User: The target is a SiaC family regulatory phosphoprotein domain-containing protein from Ekhidna.

Target sequence: MSENEDVIPSVRFNPSTGLLKIEGRSAMRDVQDFYLPIIEQVKNTTVPTFIVEIKLEHFDTGTMKCLFLLMKELKEKQAMGAMIMVRWFSEAGDEDHRELGEDLESRSDLKFNYVSK

Starting antibody Fv: VH: QVQLQQSGPELVRPGASVKMSCKASGYVSRIPFNHWVKQRPGQALEWIGMIDTKTGLATLNQKFRGKATLNVDKSSNTAYMQLSSLTSEDSAVYYCARLGNGRGYWGQGTTLTVSS VL: DIQMTQSPASLSASVGETVTITCRASENIYELLTWYQQKQGKSPQLLVYNGGNLTEGVPSRFSGSGSGTQFSLKINSLQPEDFGGYFCQHLNNGSMTFGGGTKLEVK

Co-folded model of the target and the binder:
Amino acid sequence: MSENEDVIPSVRFNPSTGLLKIEGRSAMRDVQDFYLPIIEQVKNTTVPTFIVEIKLEHFDTGTMKCLFLLMKELKEKQAMGAMIMVRWFSEAGDEDHRELGEDLESRSDLKFNYVSK
Amino acid sequence: QVQLQQSGPELVRPGASVKMSCKASGYVSRIPFNHWVKQRPGQALEWIGMIDTKTGLATLNQKFRGKATLNVDKSSNTAYMQLSSLTSEDSAVYYCARLGNGRGYWGQGTTLTVSS
Amino acid sequence: DIQMTQSPASLSASVGETVTITCRASENIYELLTWYQQKQGKSPQLLVYNGGNLTEGVPSRFSGSGSGTQFSLKINSLQPEDFGGYFCQHLNNGSMTFGGGTKLEVK
């Protein structure tokens, strides 16, 4: 029986600077158990500015749903006056990866900054 | 309608103190941080500090520590700034502002003239 | 302490010309740079936020660009109402910083 292990990204959130970094690879079965605590930390933070860097070189559908939940929380912060900057990282020329970011941006009604490499 | 209404102009003597106000109304009253900004005639804007209008916690530019004191009255949605030990260098227009993505709400400014 | 260096300090141009104003940050500020217009004696009016996003109601002849430490505001085909003051602004969770300003005058 072939067993695939969950792949868990690096996540760092600094509530005083409002900087959230999610980077690496994200493919796991209990994805909400990993992401919901992070989203709750963001919800409980009140600062003028949030910067969210999403540098995921590989992620699954479950991760995408959790990223959408994070974007909904950031949209609430924006409605309350916070400056929201979402930076979506993709390899230059990786159109499919870029399009996943554009889809998330469109569904969340936020504006993303797209960063190559 | 002005969403950040500032108090009227002030003419004061050197060494005095002055307290100016900034009342938020409508949606703007829900934005938690109120900023204060100084602008002398013909010069760039200078940040004085901000106050979290929900907690009353203020963060000041180091240059204004001991000069400016920030407060908020939550019941009236009014932020206050007091300037002490006034000199001619304090003569300026003072703005309050609440800021966010694509949203910059500025008061109309309060002119302070320090004259002997 | 982040320093914002804005240039030029003054600029003369004719209606219909294209002008560019720049701001340089002393350290990486990502895309967290806002451009304002300020008419003499008036409160600032927001033009561009997060480096390149136009505020609702701002004409498309205004555009912002840049990331990291180097930013520009470009005004295509100047109109009479575009003359006045311009400045950049950076806000993080500990401070707010302004560029020195640019006075855009009719030639």
């Amino acid at each position: 029986m072939s067993e695939n292990e969950d792949v868990i990204p690096s996540v760092r959130f600094n509530p005083s600077t409002g900087l959230l970094k999610i980077e690496g690879r994200s493919a796991m079965r209990d994805v909400q158990d990993f992401y919901l605590p992070i989203i709750e930390q963001v919800k409980n933070t009140t600062v003028p500015t949030f910067i969210v860097e999403i540098k995921l070189e590989h992620f699954d559908t479950g991760t995408m749903k959790c990223l959408f939940l994070l974007m909904k929380e950031l949209k609430e912060k924006q409605a309350m006056g916070a400056m929201i900057m979402v930076r979506w990282f993709s390899e230059a020329g990786d159109e499919d990866h870029r399009e996943l970011g554009e889809d998330l941006e469109s569904r969340s009604d936020l504006k993303f900054n797209y960063v190559s490499k | 309608q002005v969403q950040l209404q500032q108090s009227g102009p002030e003419l004061v003597r050197p060494g005095a103190s002055v307290k100016m106000s900034c009342k938020a109304s409508g949606y703007v009253s829900r934005i938690p941080f109120n900023h204060w900004v100084k602008q002398r005639p013909g010069q760039a804007l200078e940040w004085i500090g901000m106050i979290d209008t929900k907690t009353g916690l203020a963060t000041l530019n180091q240059k204004f520590r001991g000069k400016a004191t920030l407060n908020v009255d939550k019941s009236s949605n009014t932020a206050y700034m007091q300037l002490s030990s006034l000199t001619s260098e304090d003569s300026a227009v003072y703005y309050c502002a609440r800021l966010g993505n694509g949203r910059g709400y500025w008061g109309q400014g309060t002119t302070l003239t320090v004259s002997s | 302490d982040i320093q914002m260096t804005q240039s030029p300090a003054s600029l003369s141009a004719s209606v219909g010309e294209t002008v560019t104003i720049t701001c340089r940050a002393s350290e990486n500020i990502y895309e967290l740079l806002t451009w304002y217009q300020q008419k003499q004696g008036k409160s600032p009016q927001l033009l561009v936020y997060n480096g390149g996003n136009l505020t609702e109601g701002v004409p498309s002849r205004f555009s912002g660009s840049g990331s990291g430490t180097q930013f520009s505001l470009k005004i295509n085909s100047l109109q009479p109402e575009d003359f006045g003051g311009y400045f950049c602004q950076h806000l993080n969770n500990g401070s707010m910083t302004f560029g020195g300003g640019t006075k855009l005058e009719v030639k």

Model: All structures and binding outcomes here are computed predictions, not laboratory measurements.

User: Numbering sequentially along each chain, heavy-chain Gly100 grazes target Gly81, Ala82 and Met83. Does swapping glycine 100 to histidine make the binder stick better?

Model: No, predicted binding is far worse. Histidine rests against target Gly81, but heavy-chain Tyr27, Ile31 and Asn101 lose packing contacts. The ring probably crowds a tight spot.

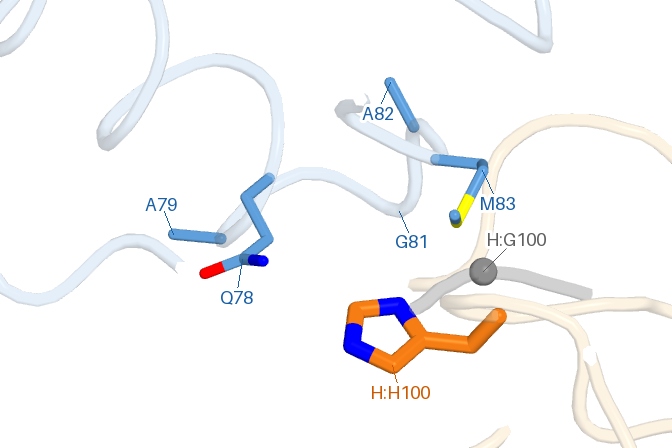
Heavy-chain glycine 100 to histidine near target Gly81, with the old side chain gray, the new one orange and target residues blue. Throughout, dashed lines are the polar contacts of just the one model drawn; the text follows the consensus of the predictions, so the two can differ.

User: At the same lightly touching position, does heavy-chain glycine 100 to serine weaken binding?

Model: No, it is predicted stronger, making this the best design so far. Serine packs against target Gly81 and hydrogen-bonds to the Gln78 backbone. A small hydroxyl seems to fit where a ring does not.

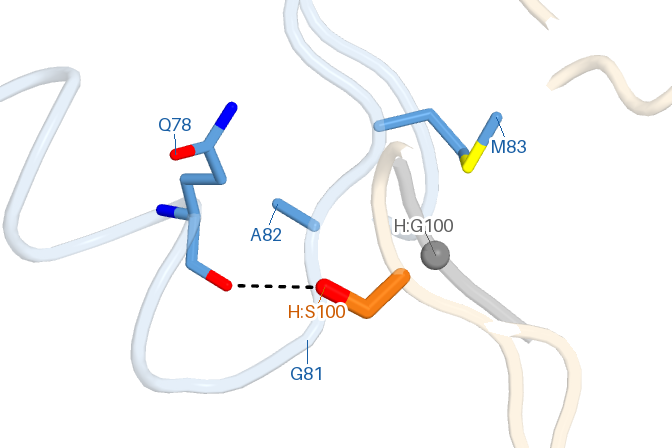
Heavy-chain glycine 100 to serine near target Gln78 and Gly81.

User: Light-chain Leu32 touches target Thr49, Ile51 and Met85. Is a candidate pairing leucine 32 to valine with heavy-chain serine 100 to alanine, at that Gln78 contact, predicted to be better?

Model: No, predicted worse. Valine keeps the same partners, while alanine cannot make serine's hydrogen bond. That loss may matter, though shorter valine could also contribute.

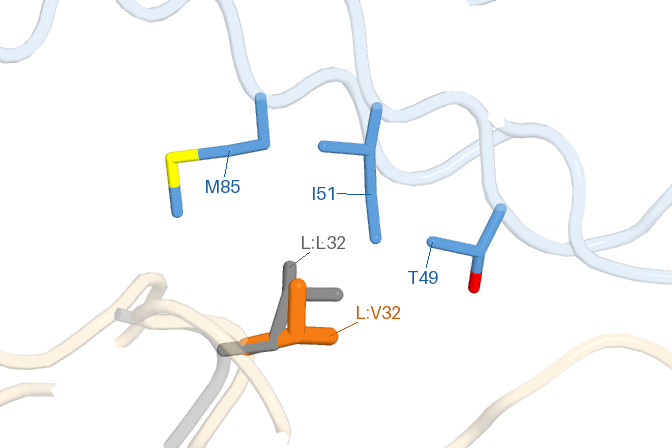
Light-chain leucine 32 to valine beside target Thr49, Ile51 and Met85.

User: Heavy-chain Tyr27 hydrogen-bonds to target Ala79's backbone, and heavy-chain Phe33 lies against target Thr46, Val47 and Pro48. Explain what tyrosine 27 to phenylalanine plus phenylalanine 33 to tyrosine does.

Model: It impairs predicted binding. Without its hydroxyl, position 27 lets go of the target, while the new tyrosine loses Thr46. Hydrogen bonds to target Gln78 also disappear. Either swap could be responsible.

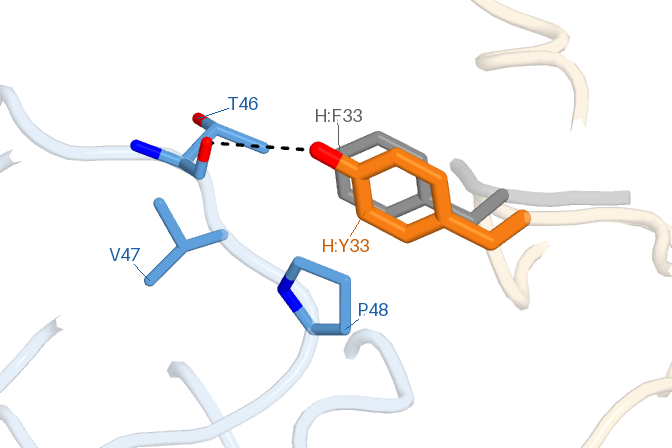
Heavy-chain phenylalanine 33 to tyrosine beside target Thr46, Val47 and Pro48.

User: Light-chain Glu31 forms a salt bridge with target Arg87, and light-chain Asn50 hydrogen-bonds to target Ile84's backbone. Could glutamate 31 to proline with asparagine 50 to aspartate cost some grip?

Model: Yes, the modelled grip loosens greatly, and no reliable pose emerges. Proline cannot form a salt bridge and aspartate lacks asparagine's hydrogen-bond donor, so both interactions are probably lost.

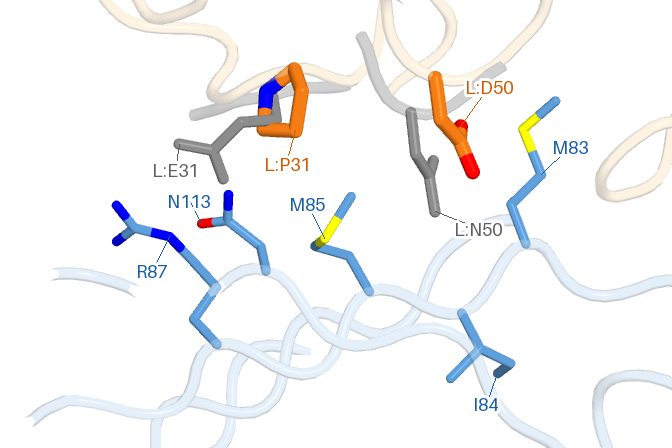
Light-chain glutamate 31 to proline and asparagine 50 to aspartate near target Ile84 and Arg87.

User: Light-chain Tyr49, in the framework, only brushes target Lys111. Does tyrosine 49 to arginine improve binding?

Model: No, predicted binding is much worse, with no dependable placement. So faint a contact hardly explains it. Arginine might repel the lysine, or the ring might support the binder's loops.

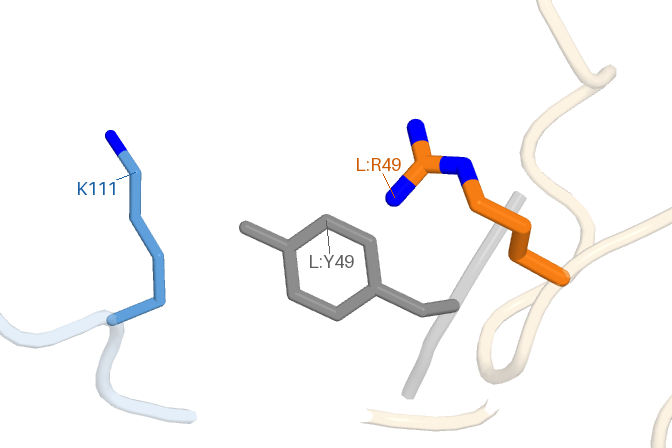
Light-chain tyrosine 49 to arginine near target Lys111.

User: Returning to the partners of target Ala79 and Arg87, does heavy-chain tyrosine 27 to lysine with light-chain glutamate 31 to aspartate make a weaker binder?

Model: Yes, far weaker in the prediction. Aspartate keeps the salt bridge, but lysine finds no lasting contact, and heavy-chain Ser100 loses its hydrogen bond. Disruption on the heavy-chain side is plausible, though neither swap is isolated.

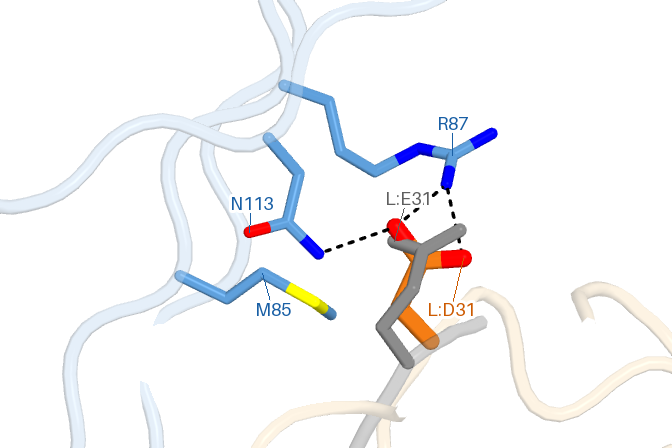
Light-chain glutamate 31 to aspartate beside target Met85, Arg87 and Asn113.

User: At those same contacts, is heavy-chain tyrosine 27 to glutamate with light-chain glutamate 31 to arginine predicted better?

Model: No, predicted far worse. The new glutamate misses target Ala79. Arginine touches target Met85 and Asn113, but the salt bridge is gone, and a positive charge probably sits poorly beside Arg87.

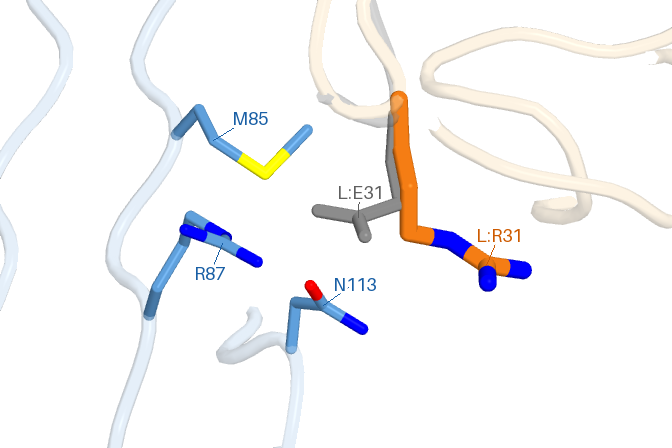
Light-chain glutamate 31 to arginine beside target Met85, Arg87 and Asn113.

User: Heavy-chain Arg103 has no persistent target contact. Explain what arginine 103 to serine does.

Model: It leaves predicted binding essentially unchanged, and arginine stays. Serine makes no lasting contact either, suggesting the position lies outside the interface.

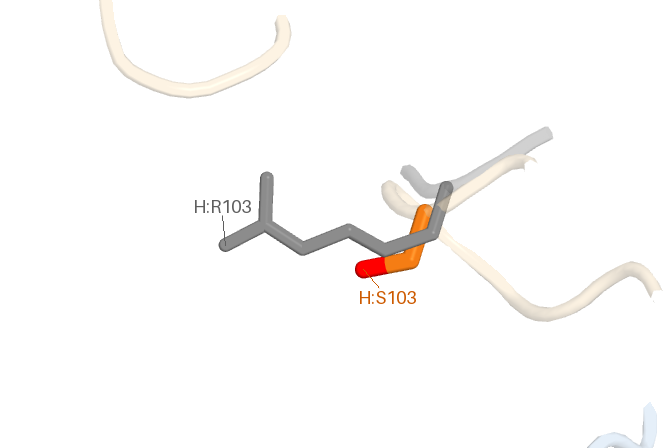
Heavy-chain arginine 103 to serine, with no target residue close enough to draw.

User: Light-chain Tyr30 rests on target Ile51 and Arg87. Could tyrosine 30 to glycine, with heavy-chain phenylalanine 33 to tyrosine beside target Pro48, loosen the grip?

Model: Yes, the predicted grip loosens sharply, leaving no trustworthy pose. Glycine removes a packing side chain, and the added hydroxyl may suit the Pro48 patch poorly.

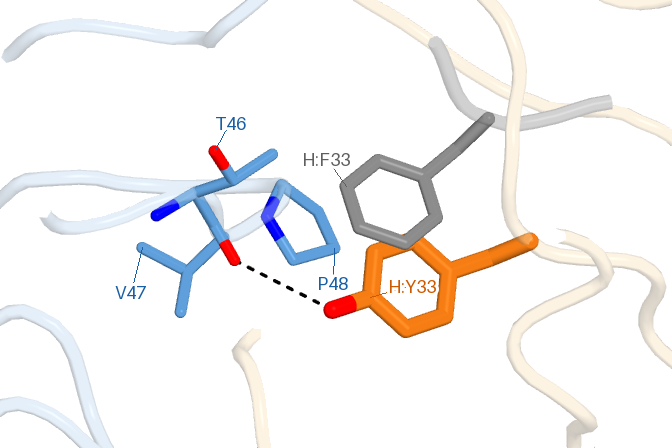
Heavy-chain phenylalanine 33 to tyrosine near target Thr46, Val47 and Pro48.

User: At those same sites, does light-chain tyrosine 30 to lysine with heavy-chain phenylalanine 33 to tyrosine help the binder stick?

Model: No, predicted binding is far worse, again without a settled pose. Every candidate carrying heavy-chain Tyr33 has lost ground, making it a suspect, though it never appears alone.

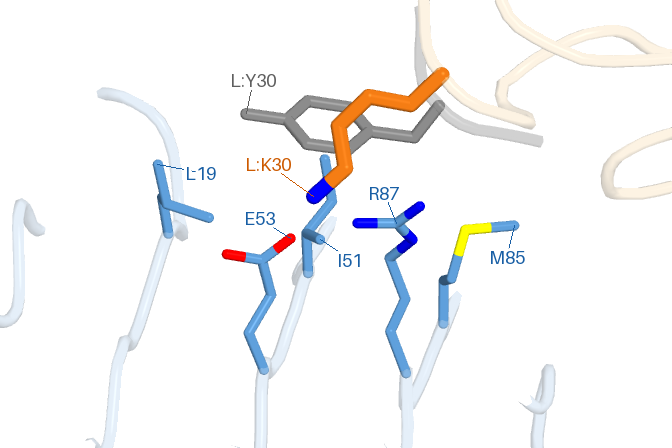
Light-chain tyrosine 30 to lysine, laid onto the earlier design's pose near target Ile51, Met85 and Arg87.

User: Heavy-chain Ile31 sits against target Gly81. Does isoleucine 31 to glutamate weaken the binder?

Model: Yes, it is predicted much weaker, and its placement is uncertain. Glycine offers no charged partner, so burying a carboxylate there is probably costly.

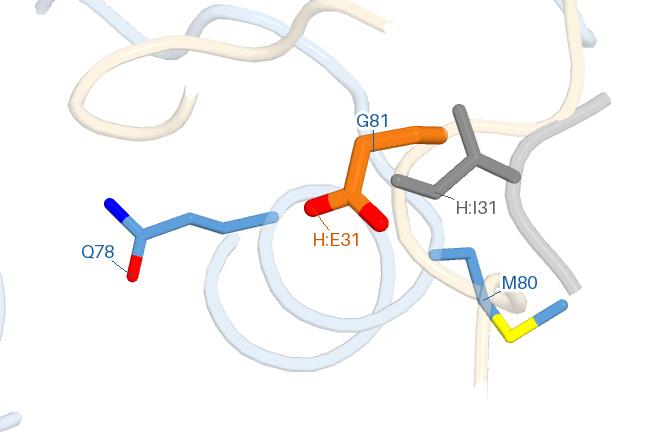
Heavy-chain isoleucine 31 to glutamate, laid onto the earlier design's pose near target Met80 and Gly81.

User: Light-chain Tyr49 skims target Lys111, and light-chain Asn92 skims target Pro48 and Thr49. Is tyrosine 49 to glycine with asparagine 92 to isoleucine predicted better?

Model: No, predicted far worse, with no convincing pose. These marginal contacts explain little, although both replacements of light-chain Tyr49 are consistent with a structural role for its ring.

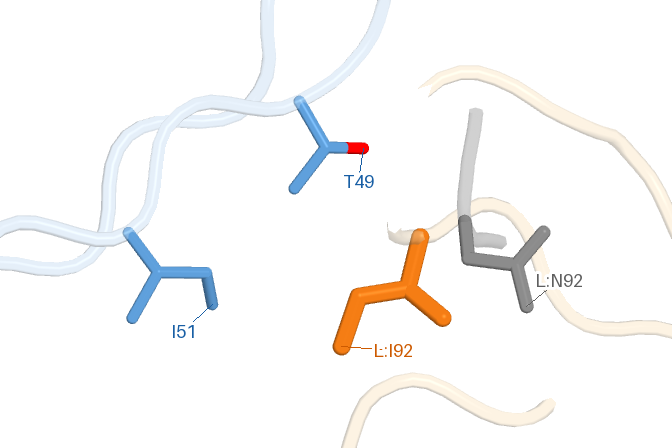
Light-chain asparagine 92 to isoleucine near target Thr49 and Ile51.

User: Light-chain Leu91 packs against target Pro48, and its backbone hydrogen-bonds to target Thr49. Explain what leucine 91 to glutamine does alongside heavy-chain isoleucine 31 to methionine, at the Gly81 contact.

Model: The pair enhances predicted binding and joins Ser100 in the best design so far. Glutamine's side chain hydrogen-bonds to Thr49, methionine keeps Gly81, and heavy-chain Ser100 bonds to target Ala82's backbone. A polar partner for threonine and a flexible nonpolar chain could each help.

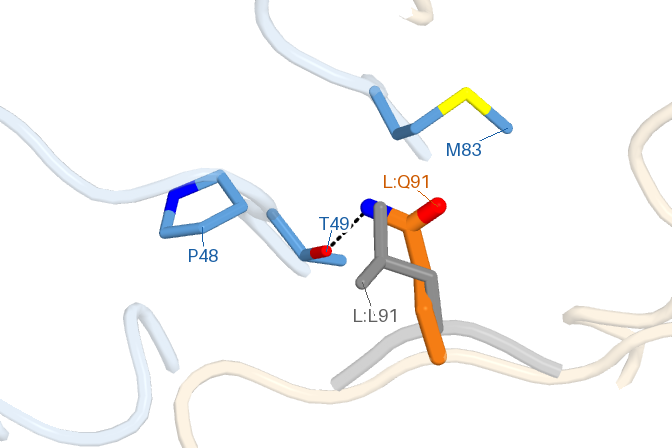
Light-chain leucine 91 to glutamine beside target Pro48, Thr49 and Met83.

User: Heavy-chain Asn101 touches target Gln78, Met83 and Ile84, while neighboring Gly102 makes no steady contact. Could asparagine 101 to serine with glycine 102 to asparagine cost some grip?

Model: No, the modelled grip tightens, and both swaps enter the best design so far. Serine hydrogen-bonds to Gln78 and Ile84's backbone, and its own backbone pairs with target Ala82. The new asparagine packs against Gln78. Together they may seat the loop more snugly.

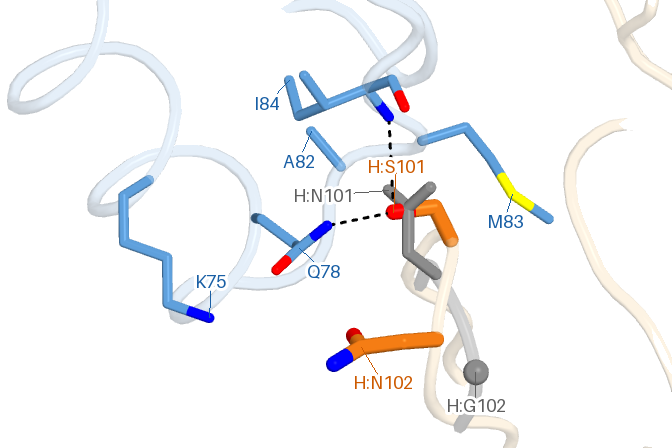
Heavy-chain asparagine 101 to serine and glycine 102 to asparagine near target Gln78, Ala82 and Ile84.

User: Light-chain Tyr30 contacts target Ile51 and Arg87, and light-chain Asn53 contacts target Lys111. Does tyrosine 30 to lysine with asparagine 53 to phenylalanine improve binding?

Model: Yes, predicted binding improves, giving a new best design so far. Lysine keeps tyrosine's partners and adds target Met85, while phenylalanine spreads across target Lys111, Phe112 and Asn113. Broader packing may explain the gain. Lysine is tolerated here, which adds suspicion to its earlier companion, heavy-chain Tyr33.

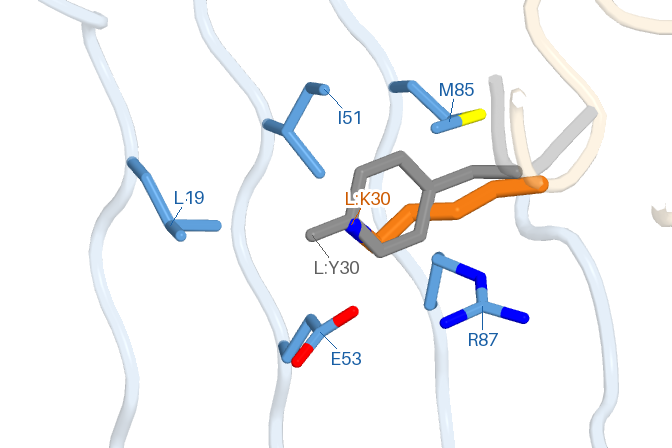
Light-chain tyrosine 30 to lysine beside target Ile51, Met85 and Arg87.

User: Heavy-chain Tyr27 still holds target Ala79, and heavy-chain Ser100 now just packs against target Gly81. Does tyrosine 27 to leucine with serine 100 to glycine weaken binding?

Model: Not weaker, just about equivalent in the prediction, so neither is kept. Leucine loses Ala79 and glycine only grazes the target. The reworked interface may depend less on these positions.

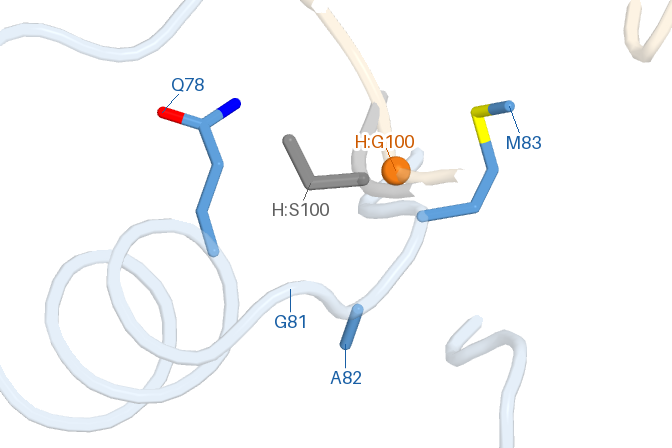
Heavy-chain serine 100 to glycine near target Gln78 and Gly81.

User: Heavy-chain Asn102 touches target Gln78, and light-chain Phe53 spans target Lys111 to Asn113. Is asparagine 102 to aspartate with phenylalanine 53 to leucine predicted better?

Model: No, predicted comparable, so the best design so far stands. Aspartate keeps Gln78, while leucine retains only Lys111. The ring's wider reach may be dispensable, or the swaps may offset each other.

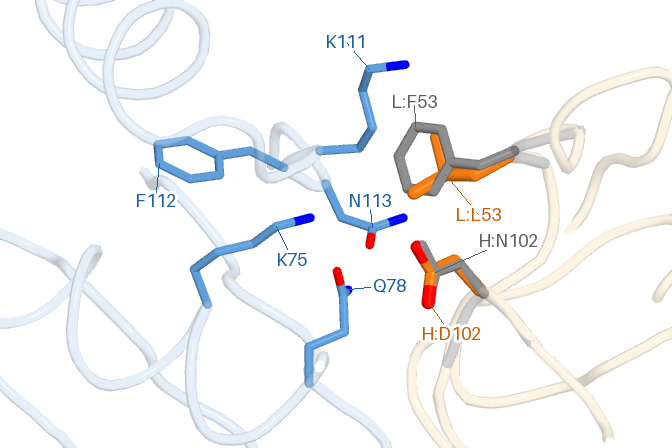
Light-chain phenylalanine 53 to leucine and heavy-chain asparagine 102 to aspartate near target Lys111 and Gln78.

User: Which design is best overall?

Model: The one with heavy-chain Met31, Ser100, Ser101 and Asn102 and light-chain Lys30, Phe53 and Gln91. It is predicted to bind far better than the start, with a confidently modelled interface.

Final sequence: VH: QVQLQQSGPELVRPGASVKMSCKASGYVSRMPFNHWVKQRPGQALEWIGMIDTKTGLATLNQKFRGKATLNVDKSSNTAYMQLSSLTSEDSAVYYCARLSSNRGYWGQGTTLTVSS VL: DIQMTQSPASLSASVGETVTITCRASENIKELLTWYQQKQGKSPQLLVYNGGFLTEGVPSRFSGSGSGTQFSLKINSLQPEDFGGYFCQHQNNGSMTFGGGTKLEVK

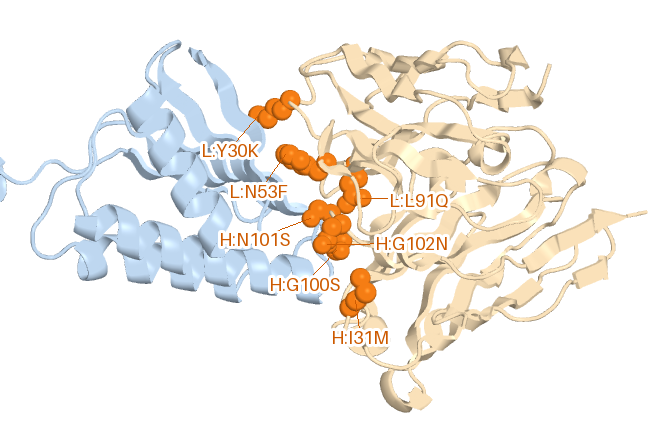
The final complex, with the target pale blue, the binder pale orange and changed side chains as orange spheres.

User: What does this target want from a binder?

Model: Along target Gln78 to Ile84, the predictions favor small hydrogen-bonding residues at heavy-chain 100 and 101, with asparagine or aspartate at 102. They favor nonpolar heavy-chain Met31 against target Gly81 and Phe33 over target Thr46 to Pro48. Heavy-chain Tyr27 holds target Ala79, though it appears replaceable in the improved design.

On the light chain, they favor Glu31 opposite target Arg87, with Lys30 and Leu32 packing on target Ile51 and Met85 and phenylalanine or leucine at 53 against target Lys111. Light-chain Asn50, Gln91 and Asn93 supply hydrogen bonds around target Ile84 and Thr49. Much of this evidence comes from paired swaps, so individual credit is uncertain.

The predictions argue against histidine's bulk at heavy-chain 100, negative charge at heavy-chain 31 and replacing light-chain Tyr49. More tentatively, they discourage tyrosine at heavy-chain 33 and breaking the salt bridge to target Arg87.